# A nanobody against a helical surface of SCC4

A histidine, able both to pack with its ring and to form hydrogen bonds, projects from a largely helical site on the target, the tetrapod cohesin loading complex subunit SCC4 homolog. Aliphatic, polar and charged side chains make up much of the surrounding surface.

Target sequence: MLAAVLPTTNPIVSSSSQEQARWWLPYYTKWAMENDHSQPLTGKQALNILHMAIEPILAHGAVLDKGRAMFLVAKCQVASAASYSPQKKTEALESAILNLNEAKTYFGMVDCKEQIRDILYLQARLYNSLGRVQERNKCSMLFRQIHQELPSHGVSLLLRL

Starting nanobody: QVQLQESGGGLVQAGESLRLSCAASGGTSSIQAMGWFRQAPGKEREFVASIMVIDEYTYAMDFVKGRFTISRDNSKNTLYLQMNSLKPEDTAVYYCAAGRRYSSFKNQNNADYWGQGTQVTVSS

Structure prediction before any mutation:
């Protein structure tokens, strides 16, 4: 896999190798968490890696990269929550929902409806886990509205989670 | 409304230690990060250290690494700054800060809430 996927709008060139590696970390982290090999990254390990990259991306990154980074932070928080006490798990899921809202804002700025749809699906699952039925239903309704607007393109939602 | 209250400041001699506390109350469930800033007389306020609330990842500026340790008690919503090996240049008003965004406070615009400050004075 190696980090062959570059951010399409990232202007960073001739940076130090450390700074360049930080731009690649969200993409590497996503690949490593979705790894079909014997040792995928845990959510906690992924968050530790993301902390190396999050500040430069949020300060200087393209809007799409900011959205992807915040979406990945939220996914890692959800994955880590399985090992937490019930109270900390609740706090982690609530934090993930807030970070998903920020990711939706970034994706909205670039009209990336596929990512917004995927975020709404995850938020519905999180609200359901938290027992927040009204918020879950709102996310589900918005998910269906956006899904209906998108071109037909298979089962990508199932693969992304 | 989030409210932050600092305590633990005071007058100490160089080489001594202090522990600052910051109690957070009111609406704290939206806080993603907490941290400490300081402002010496005649200088601009500067970032010292921060912690991410849920995953507990910490950042600290080089000028305090190895001497200051940031930590948080989740059960009491209380942020701490353990300051060891204090120097006269550490003399400042120390401010607790909190933010709703998942980011470090190196950009102080990410701090949404501020305490009133506590004075730390380090004599030579």
């Amino acid at each position: 896999m190696l980090a062959a996927v570059l951010p399409t709008t990232n202007p960073i060139v001739s940076s130090s190798s450390q700074e360049q590696a930080r731009w690649w970390l969200p993409y590497y982290t996503k690949w490593a968490m979705e790894n079909d090999h014997s040792q995928p990254l845990t959510g906690k390990q992924a968050l530790n890696i993301l902390h190396m990259a999050i500040e430069p991306i949020l300060a200087h990154g393209a809007v799409l990269d900011k959205g992807r980074a915040m979406f990945l932070v939220a996914k890692c928080q959800v994955a880590s929550a399985a090992s937490y006490s019930p109270q900390k798990k609740t706090e982690a899921l609530e934090s993930a929902i807030l970070n998903l809202n920020e990711a939706k804002t970034y994706f909205g700025m670039v009209d990336c409806k596929e990512q917004i749809r995927d975020i709404l699906y995850l938020q519905a699952r999180l609200y359901n886990s938290l027992g927040r039925v009204q918020e879950r239903n709102k996310c589900s309704m918005l998910f269906r509205q956006i899904h209906q607007e998108l071109p037909s393109h298979g089962v990508s939602l199932l693969l992304r989670l | 409304q989030v409210q932050l209250q600092e305590s633990g400041g005071g007058l100490v001699q160089a080489g001594e230690s202090l522990r600052l506390s910051c109690a957070a109350s009111g609406g704290t469930s939206s806080i993603q990060a907490m941290g400490w800033f300081r402002q010496a007389p005649g200088k601009e306020r500067e970032f010292v250290a921060s912690i991410m609330v849920i995953d507990e990842y910490t950042y600290a500026m080089d000028f305090v690494k190895g001497r200051f340790t940031i930590s948080r008690d989740n059960s009491k919503n209380t942020l701490y700054l353990q300051m060891n090996s204090l120097k006269p240049e550490d003399t400042a008003v120390y401010y607790c800060a909190a933010g709703r965004r998942y980011s470090s406070f190196k950009n102080q615009n990410n701090a949404d809430y501020w305490g009133q400050g506590t004075q730390v004075t380090v004599s030579s």

This histidine is target His51; numbering is sequential along each chain and follows no antibody scheme. All structures and outcomes here are computed predictions, untested by experiment. Every replacement is in the binder, and each variant is compared with the parent, the best design so far.

## CDR2 and CDR3 around target His51

Combining p.Glu56Ala, p.Ser103Phe and p.Ser104Arg gives a large predicted loss. Phe103 lies against target His51, Ile54 and Val73, while Arg104 trades hydrogen bonds to target Glu55 for contact with Leu58 and a salt bridge to Glu102. These additions apparently cannot offset the costs, which include the salt bridge from binder Glu56 to target Lys88.

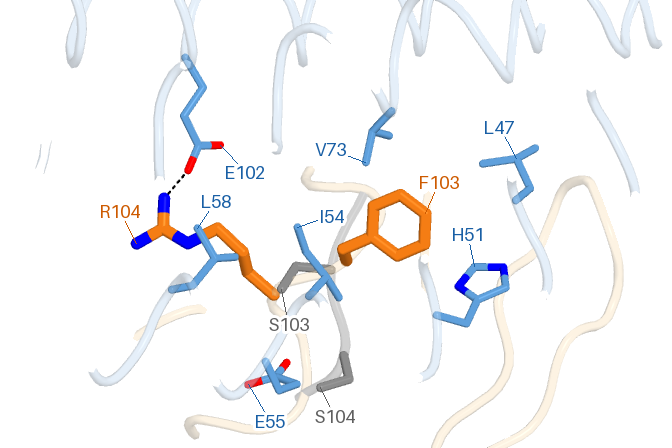
With the old binder overlaid on the new pose, p.Ser104Arg and p.Ser103Phe appear (old side chains gray, new orange) beside target His51, Glu55 and Glu102 (blue). The close-ups each come from a single predicted structure, whose polar contacts are dashed; the discussion ignores those that don't recur across predictions.

The replacements p.Glu56Phe, p.Tyr57Thr and p.Tyr102Leu are predicted to diminish binding sharply. No reliable pose emerges, so the cause is uncertain, but they remove the acidic partner of target Lys88 and the tyrosine rings that meet target His51.

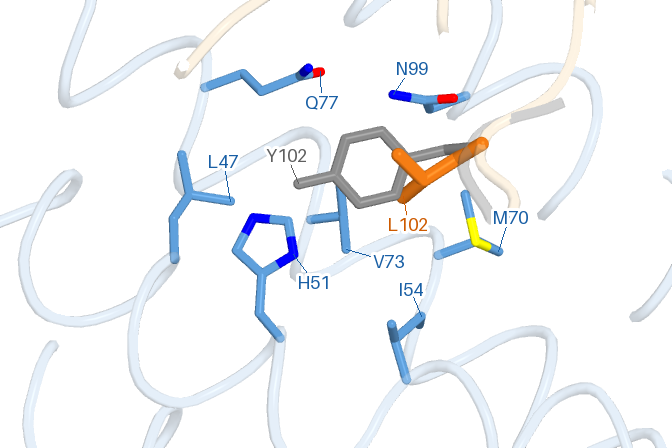
Overlaid on the parent's pose, p.Tyr102Leu is shown near target His51 and Val73.

A variant carrying p.Ile54Val, p.Tyr57Ile and p.Ser103Arg is predicted to boost binding and becomes the parent. Binder Val54 preserves its predecessor's contacts, while Ile57 extends beyond target His51 to Leu47 and Asn48. Arg103, replacing a scarcely engaged serine, rests on target Leu58 and pairs with Glu102. Broader packing and complementary charge may both contribute.

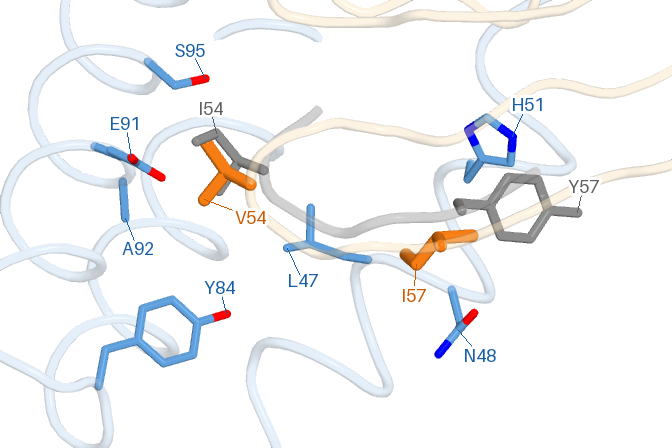
Target Leu47, Asn48, His51 and Ala92 are drawn around p.Ile54Val and p.Tyr57Ile.

Adding p.Met52Tyr and p.Tyr102Phe brings a predicted gain, and both are carried forward. Binder Tyr52 contacts target His51, as the methionine does. The parent's Tyr102 packs only against target Val73, whereas Phe102 also reaches Leu47, Leu50, His51 and Ile54. Losing the hydroxyl plausibly lets the ring settle into this largely nonpolar patch, although neither replacement is tested alone.

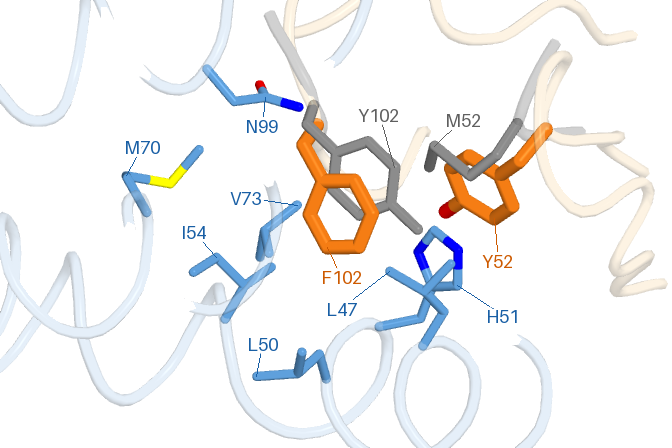
Both p.Tyr102Phe and p.Met52Tyr appear with target Leu47, Leu50, His51, Ile54 and Val73.

## The nonpolar patch and target Glu55

Predicted binding is about the same with p.Asp55Glu, p.Phe102Trp and p.Ser104Lys, so the parent stays. Binder Glu55 hydrogen-bonds to target Gln77 instead of His51, Trp102 covers the patch except for target Ile54, and Lys104 loses the backbone hydrogen bond to target Glu55. New contacts from binder Gln32 may compensate.

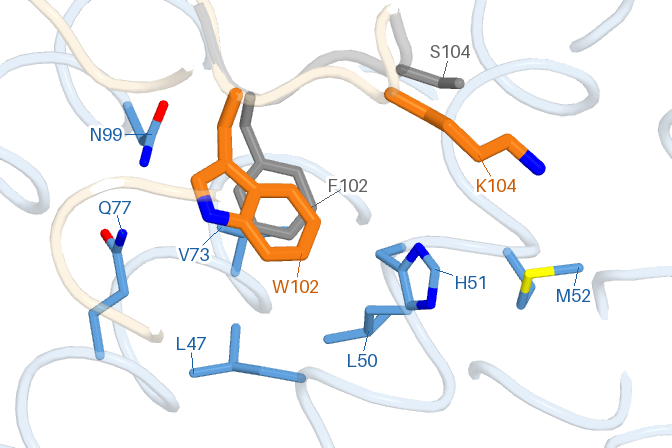
The view shows p.Phe102Trp and p.Ser104Lys with target His51, Met52 and Val73.

Pairing p.Ser30Thr with p.Phe102Trp also leaves the prediction essentially unchanged. Binder residue 30 only grazes target Leu98 in either form. Trp102 again retains most of phenylalanine's contacts, suggesting that the patch accepts a larger ring without rewarding it.

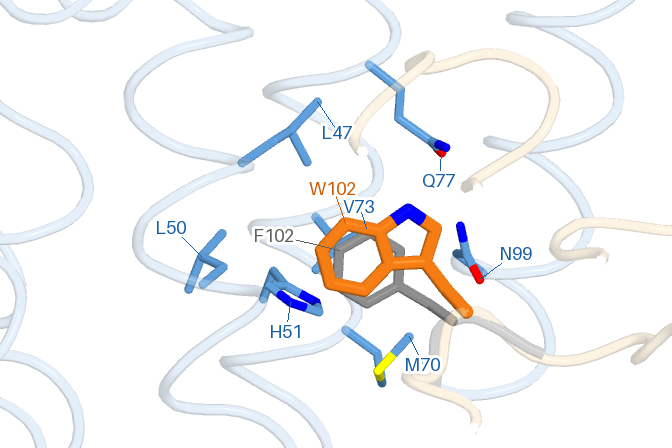
Target Leu47, Leu50, His51 and Val73 surround p.Phe102Trp.

No appreciable predicted change follows from p.Ser30Thr with p.Ser104Lys. Thr30 remains peripheral, and Lys104 keeps the backbone hydrogen bond to target Glu55 while losing serine's packing there. Despite their opposite charges, the two form no salt bridge.

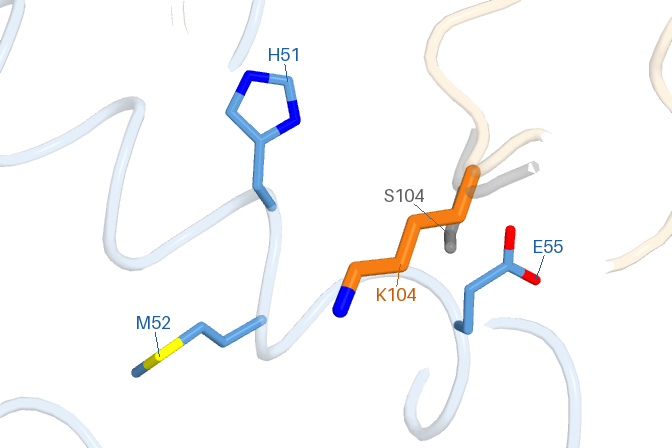
The replacement p.Ser104Lys is drawn beside target His51, Met52 and Glu55.

## The CDR2 face, from target Lys44 to Lys88

Together, p.Ile57Glu, p.Arg103Met and p.Ser104Gly produce a large predicted loss. Glu57 keeps target His51 but gives up Lys44, Leu47 and Asn48. Met103 still meets target Leu58 but cannot form the salt bridge to Glu102, and Gly104 hardly reaches target Glu55. Weakening both loops at once probably explains the size of the effect.

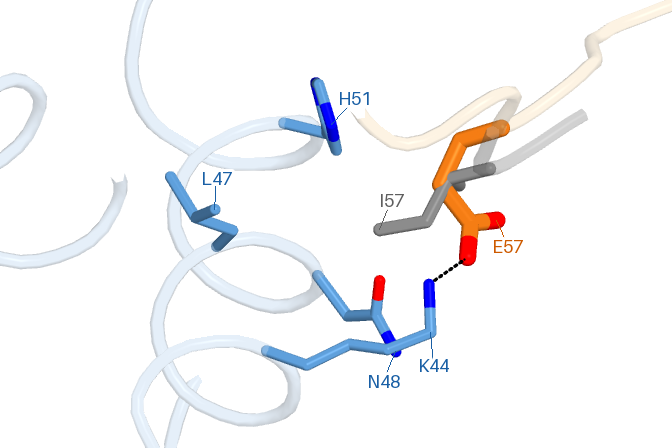
Target Lys44, Leu47, Asn48 and His51 are shown around p.Ile57Glu.

The variant with p.Ser30Thr, p.Ala33Val and p.Asp55Glu is predicted to bind much like the parent. Thr30 and Val33 make little or no contact. Binder Glu55 exchanges the hydrogen bond to target His51 for one to Gln77 and a backbone bond to Lys44, perhaps balancing packing lost by binder Ile57 and Phe102.

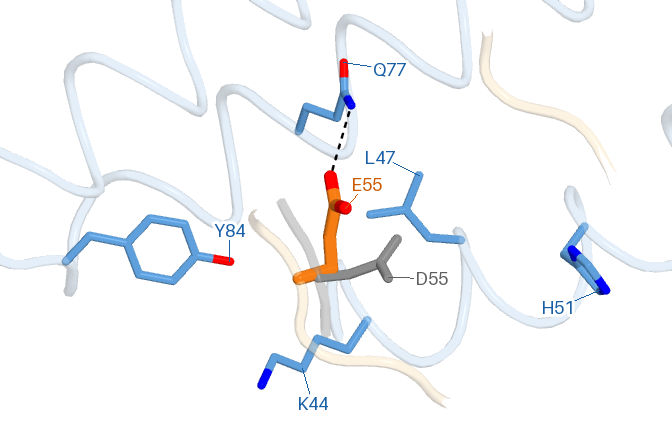
Here p.Asp55Glu appears with target Lys44, His51 and Gln77.

A predicted loss accompanies p.Glu56Trp and p.Ile57Val. Trp56 lies against target Lys88 but has no charge to pair with it, and the shorter Val57 retains only target His51. Either the missing salt bridge or the reduced packing could be responsible.

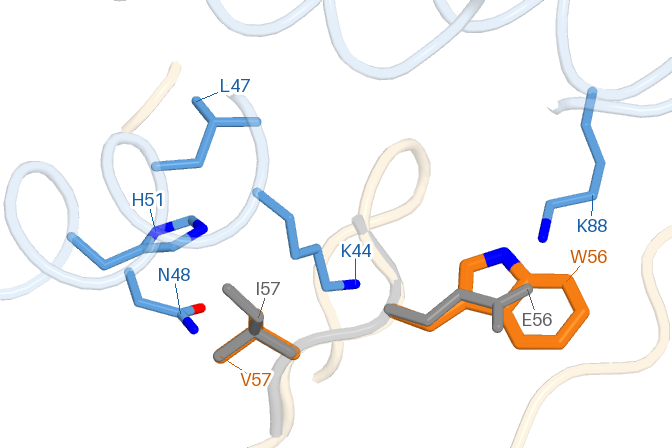
The replacements p.Ile57Val and p.Glu56Trp are shown with target Leu47, His51 and Lys88.

Introducing p.Ser30Pro and p.Asp55Tyr is predicted to diminish binding. Pro30 now meets target Leu98, and Tyr55 spreads over target Leu47, Gln77, Tyr84 and Ala92. However, aspartate's hydrogen bond to target His51 disappears, as does the salt bridge from binder Arg72 to target Glu91. The new packing may come at the expense of the existing fit.

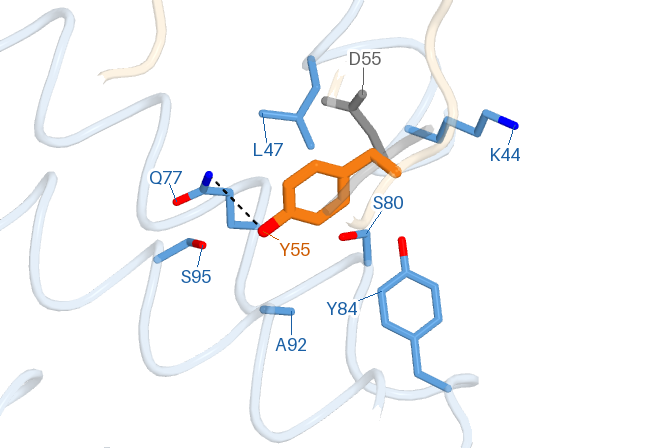
Target Leu47, Gln77, Tyr84 and Ala92 frame p.Asp55Tyr.

## The aromatic contacts and CDR1

With p.Val53Ile, p.Phe102Leu and p.Asn110Asp, the result is a predicted loss. Leu102 leaves the nonpolar patch for target Asn99, and Ile53 finds no stable partner. Asp110 loses asparagine's hydrogen bond to target Glu55, possibly because the carboxylates repel each other.

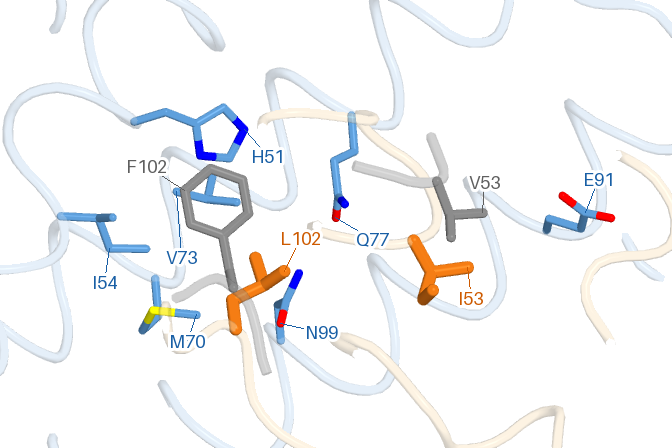
The view places p.Phe102Leu and p.Val53Ile among target His51, Val73, Glu91 and Asn99.

The combination of p.Ser30Ala, p.Gln32Leu and p.Tyr52Gly is predicted to diminish binding greatly. Without a dependable pose, only the parent offers clues: leucine cannot reproduce the hydrogen bond from binder Gln32 to target Asn99, and glycine leaves no side chain to cover target His51.

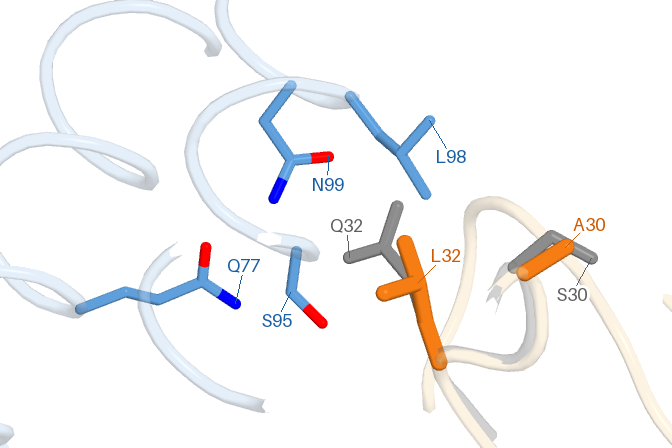
Superimposed on the parent's pose, p.Gln32Leu and p.Ser30Ala appear near target Ser95, Leu98 and Asn99.

For p.Tyr52Trp with p.Asp55Asn, there is a predicted loss. Trp52 keeps the packing against target His51 and adds a hydrogen bond, but Asn55 largely withdraws from target Leu47 and His51. This hints that an acid suits binder position 55, though tryptophan's bulk may also matter.

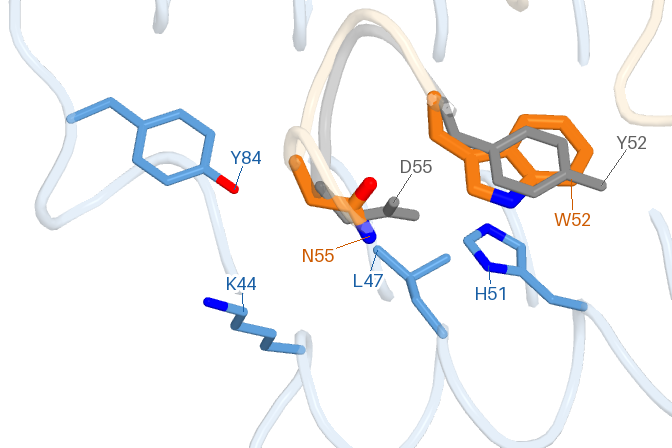
Target Lys44, Leu47, His51 and Tyr84 accompany p.Asp55Asn and p.Tyr52Trp.

The pair p.Ser29Glu and p.Phe102Tyr is predicted to diminish binding. Binder residue 29 stays at the margin, while the restored Tyr102 again packs only against target Val73. This supports the inference that the patch disfavors the hydroxyl, without excluding an effect of the added charge.

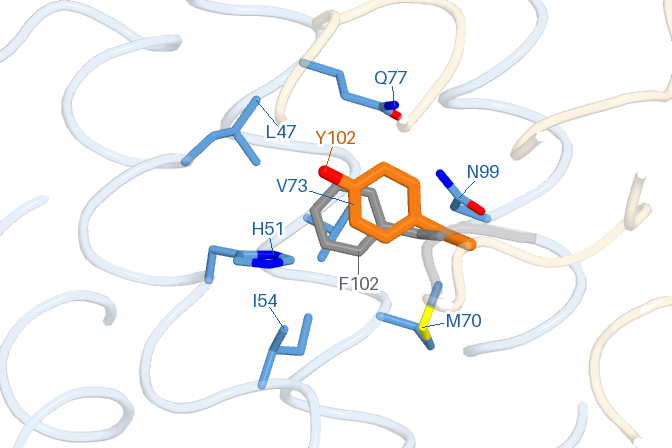
The replacement p.Phe102Tyr is shown among target Leu47, His51, Ile54 and Val73.

## CDR3, from target Val73 to Glu102

A large predicted loss results from p.Ser29Ala, p.Phe102Leu and p.Ser104Tyr. Ala29 makes no lasting contact, Leu102 holds only target His51 and Val73, and Tyr104 touches target Glu55 without the backbone hydrogen bond. Leucine's reduced reach suggests that the patch needs a broad ring as well as hydrophobicity.

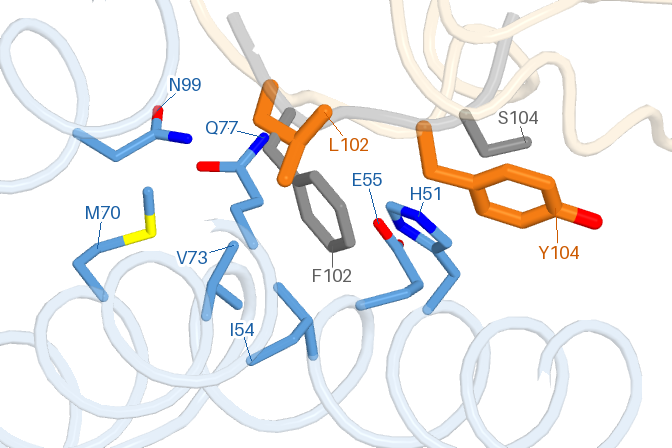
Both p.Phe102Leu and p.Ser104Tyr are drawn with target His51, Glu55 and Val73.

Jointly, p.Arg101Leu, p.Arg103Glu and p.Ser104Gly are predicted to diminish binding severely. The complex cannot be placed with confidence. CDR3 loses two positive charges and gains a negative one where the parent faces target Glu102, so repulsion is a reasonable inference.

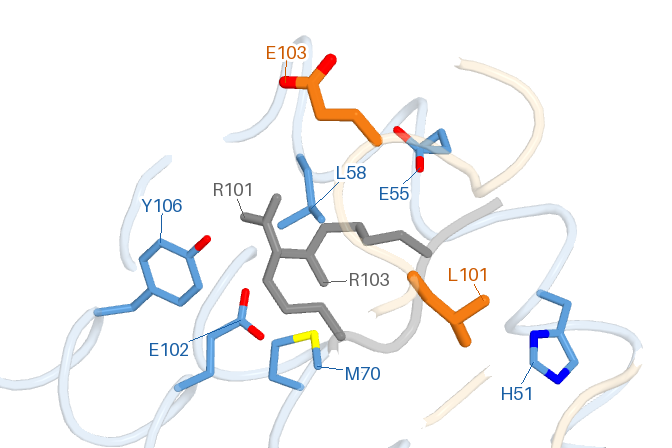
Laid onto the parent's pose, p.Arg103Glu and p.Arg101Leu appear beside target Leu58, Glu102 and Tyr106.

The set p.Tyr52Phe, p.Phe102Met and p.Arg103Lys gives a large predicted loss. No trustworthy pose is available to explain it. Hydrophobicity and charge are broadly conserved, so the ring of binder Phe102, the guanidinium of Arg103 or the hydroxyl of Tyr52 may matter specifically.

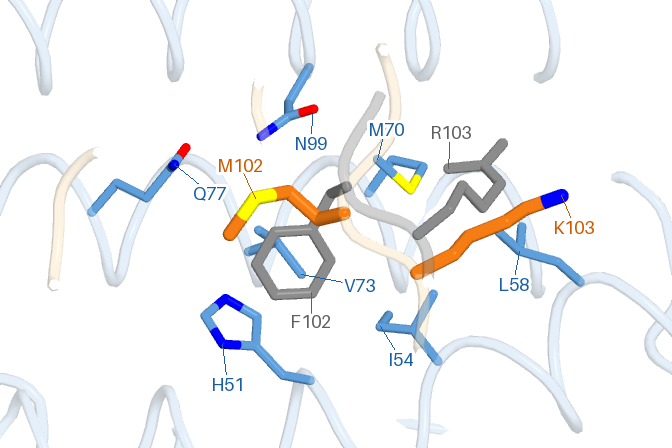
Target His51, Ile54, Leu58 and Val73 are shown with p.Phe102Met and p.Arg103Lys.

## The interface as a whole

The best design carries p.Met52Tyr, p.Ile54Val, p.Tyr57Ile, p.Tyr102Phe and p.Ser103Arg. It shows a large predicted gain over the starting nanobody, with a confidently modelled interface.

Final sequence: QVQLQESGGGLVQAGESLRLSCAASGGTSSIQAMGWFRQAPGKEREFVASIYVVDEITYAMDFVKGRFTISRDNSKNTLYLQMNSLKPEDTAVYYCAAGRRFRSFKNQNNADYWGQGTQVTVSS

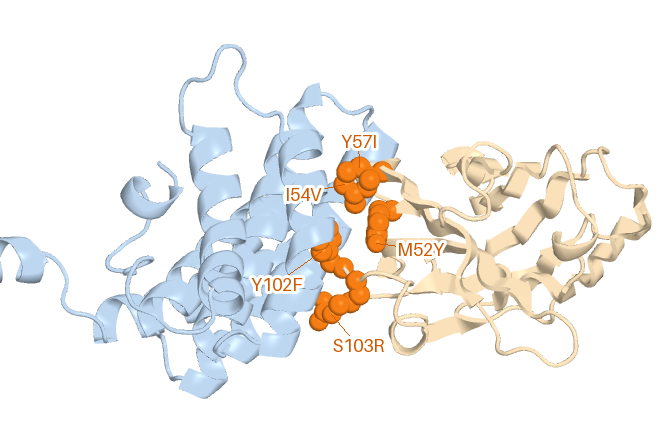
The whole complex shows the target in pale blue and the binder in pale orange, with side chains that differ from the start as orange spheres.

The predictions favor close packing around target His51. On the binder, this means phenylalanine at 102 for the nonpolar patch, with tryptophan tolerated; isoleucine at 57 along the helix from target Lys44 to His51; and tyrosine at 52 against the histidine itself.

Around this core, they favor complementary polar groups: binder Arg103 for target Glu102, binder Glu56 for target Lys88, and an acid at binder position 55. Binder Gln32 hydrogen-bonds to target Asn99, framework Arg72 pairs with target Glu91, and binder Ser104 and Asn110 engage target Glu55.

The predictions disfavor leucine or tyrosine at binder position 102, shorter or charged side chains at 57, and removal of the charges at 55, 56 or 103. Because every variant combines replacements, these preferences remain inferences, but they suggest that new contacts are of little use when established packing and charge pairs are surrendered to make them.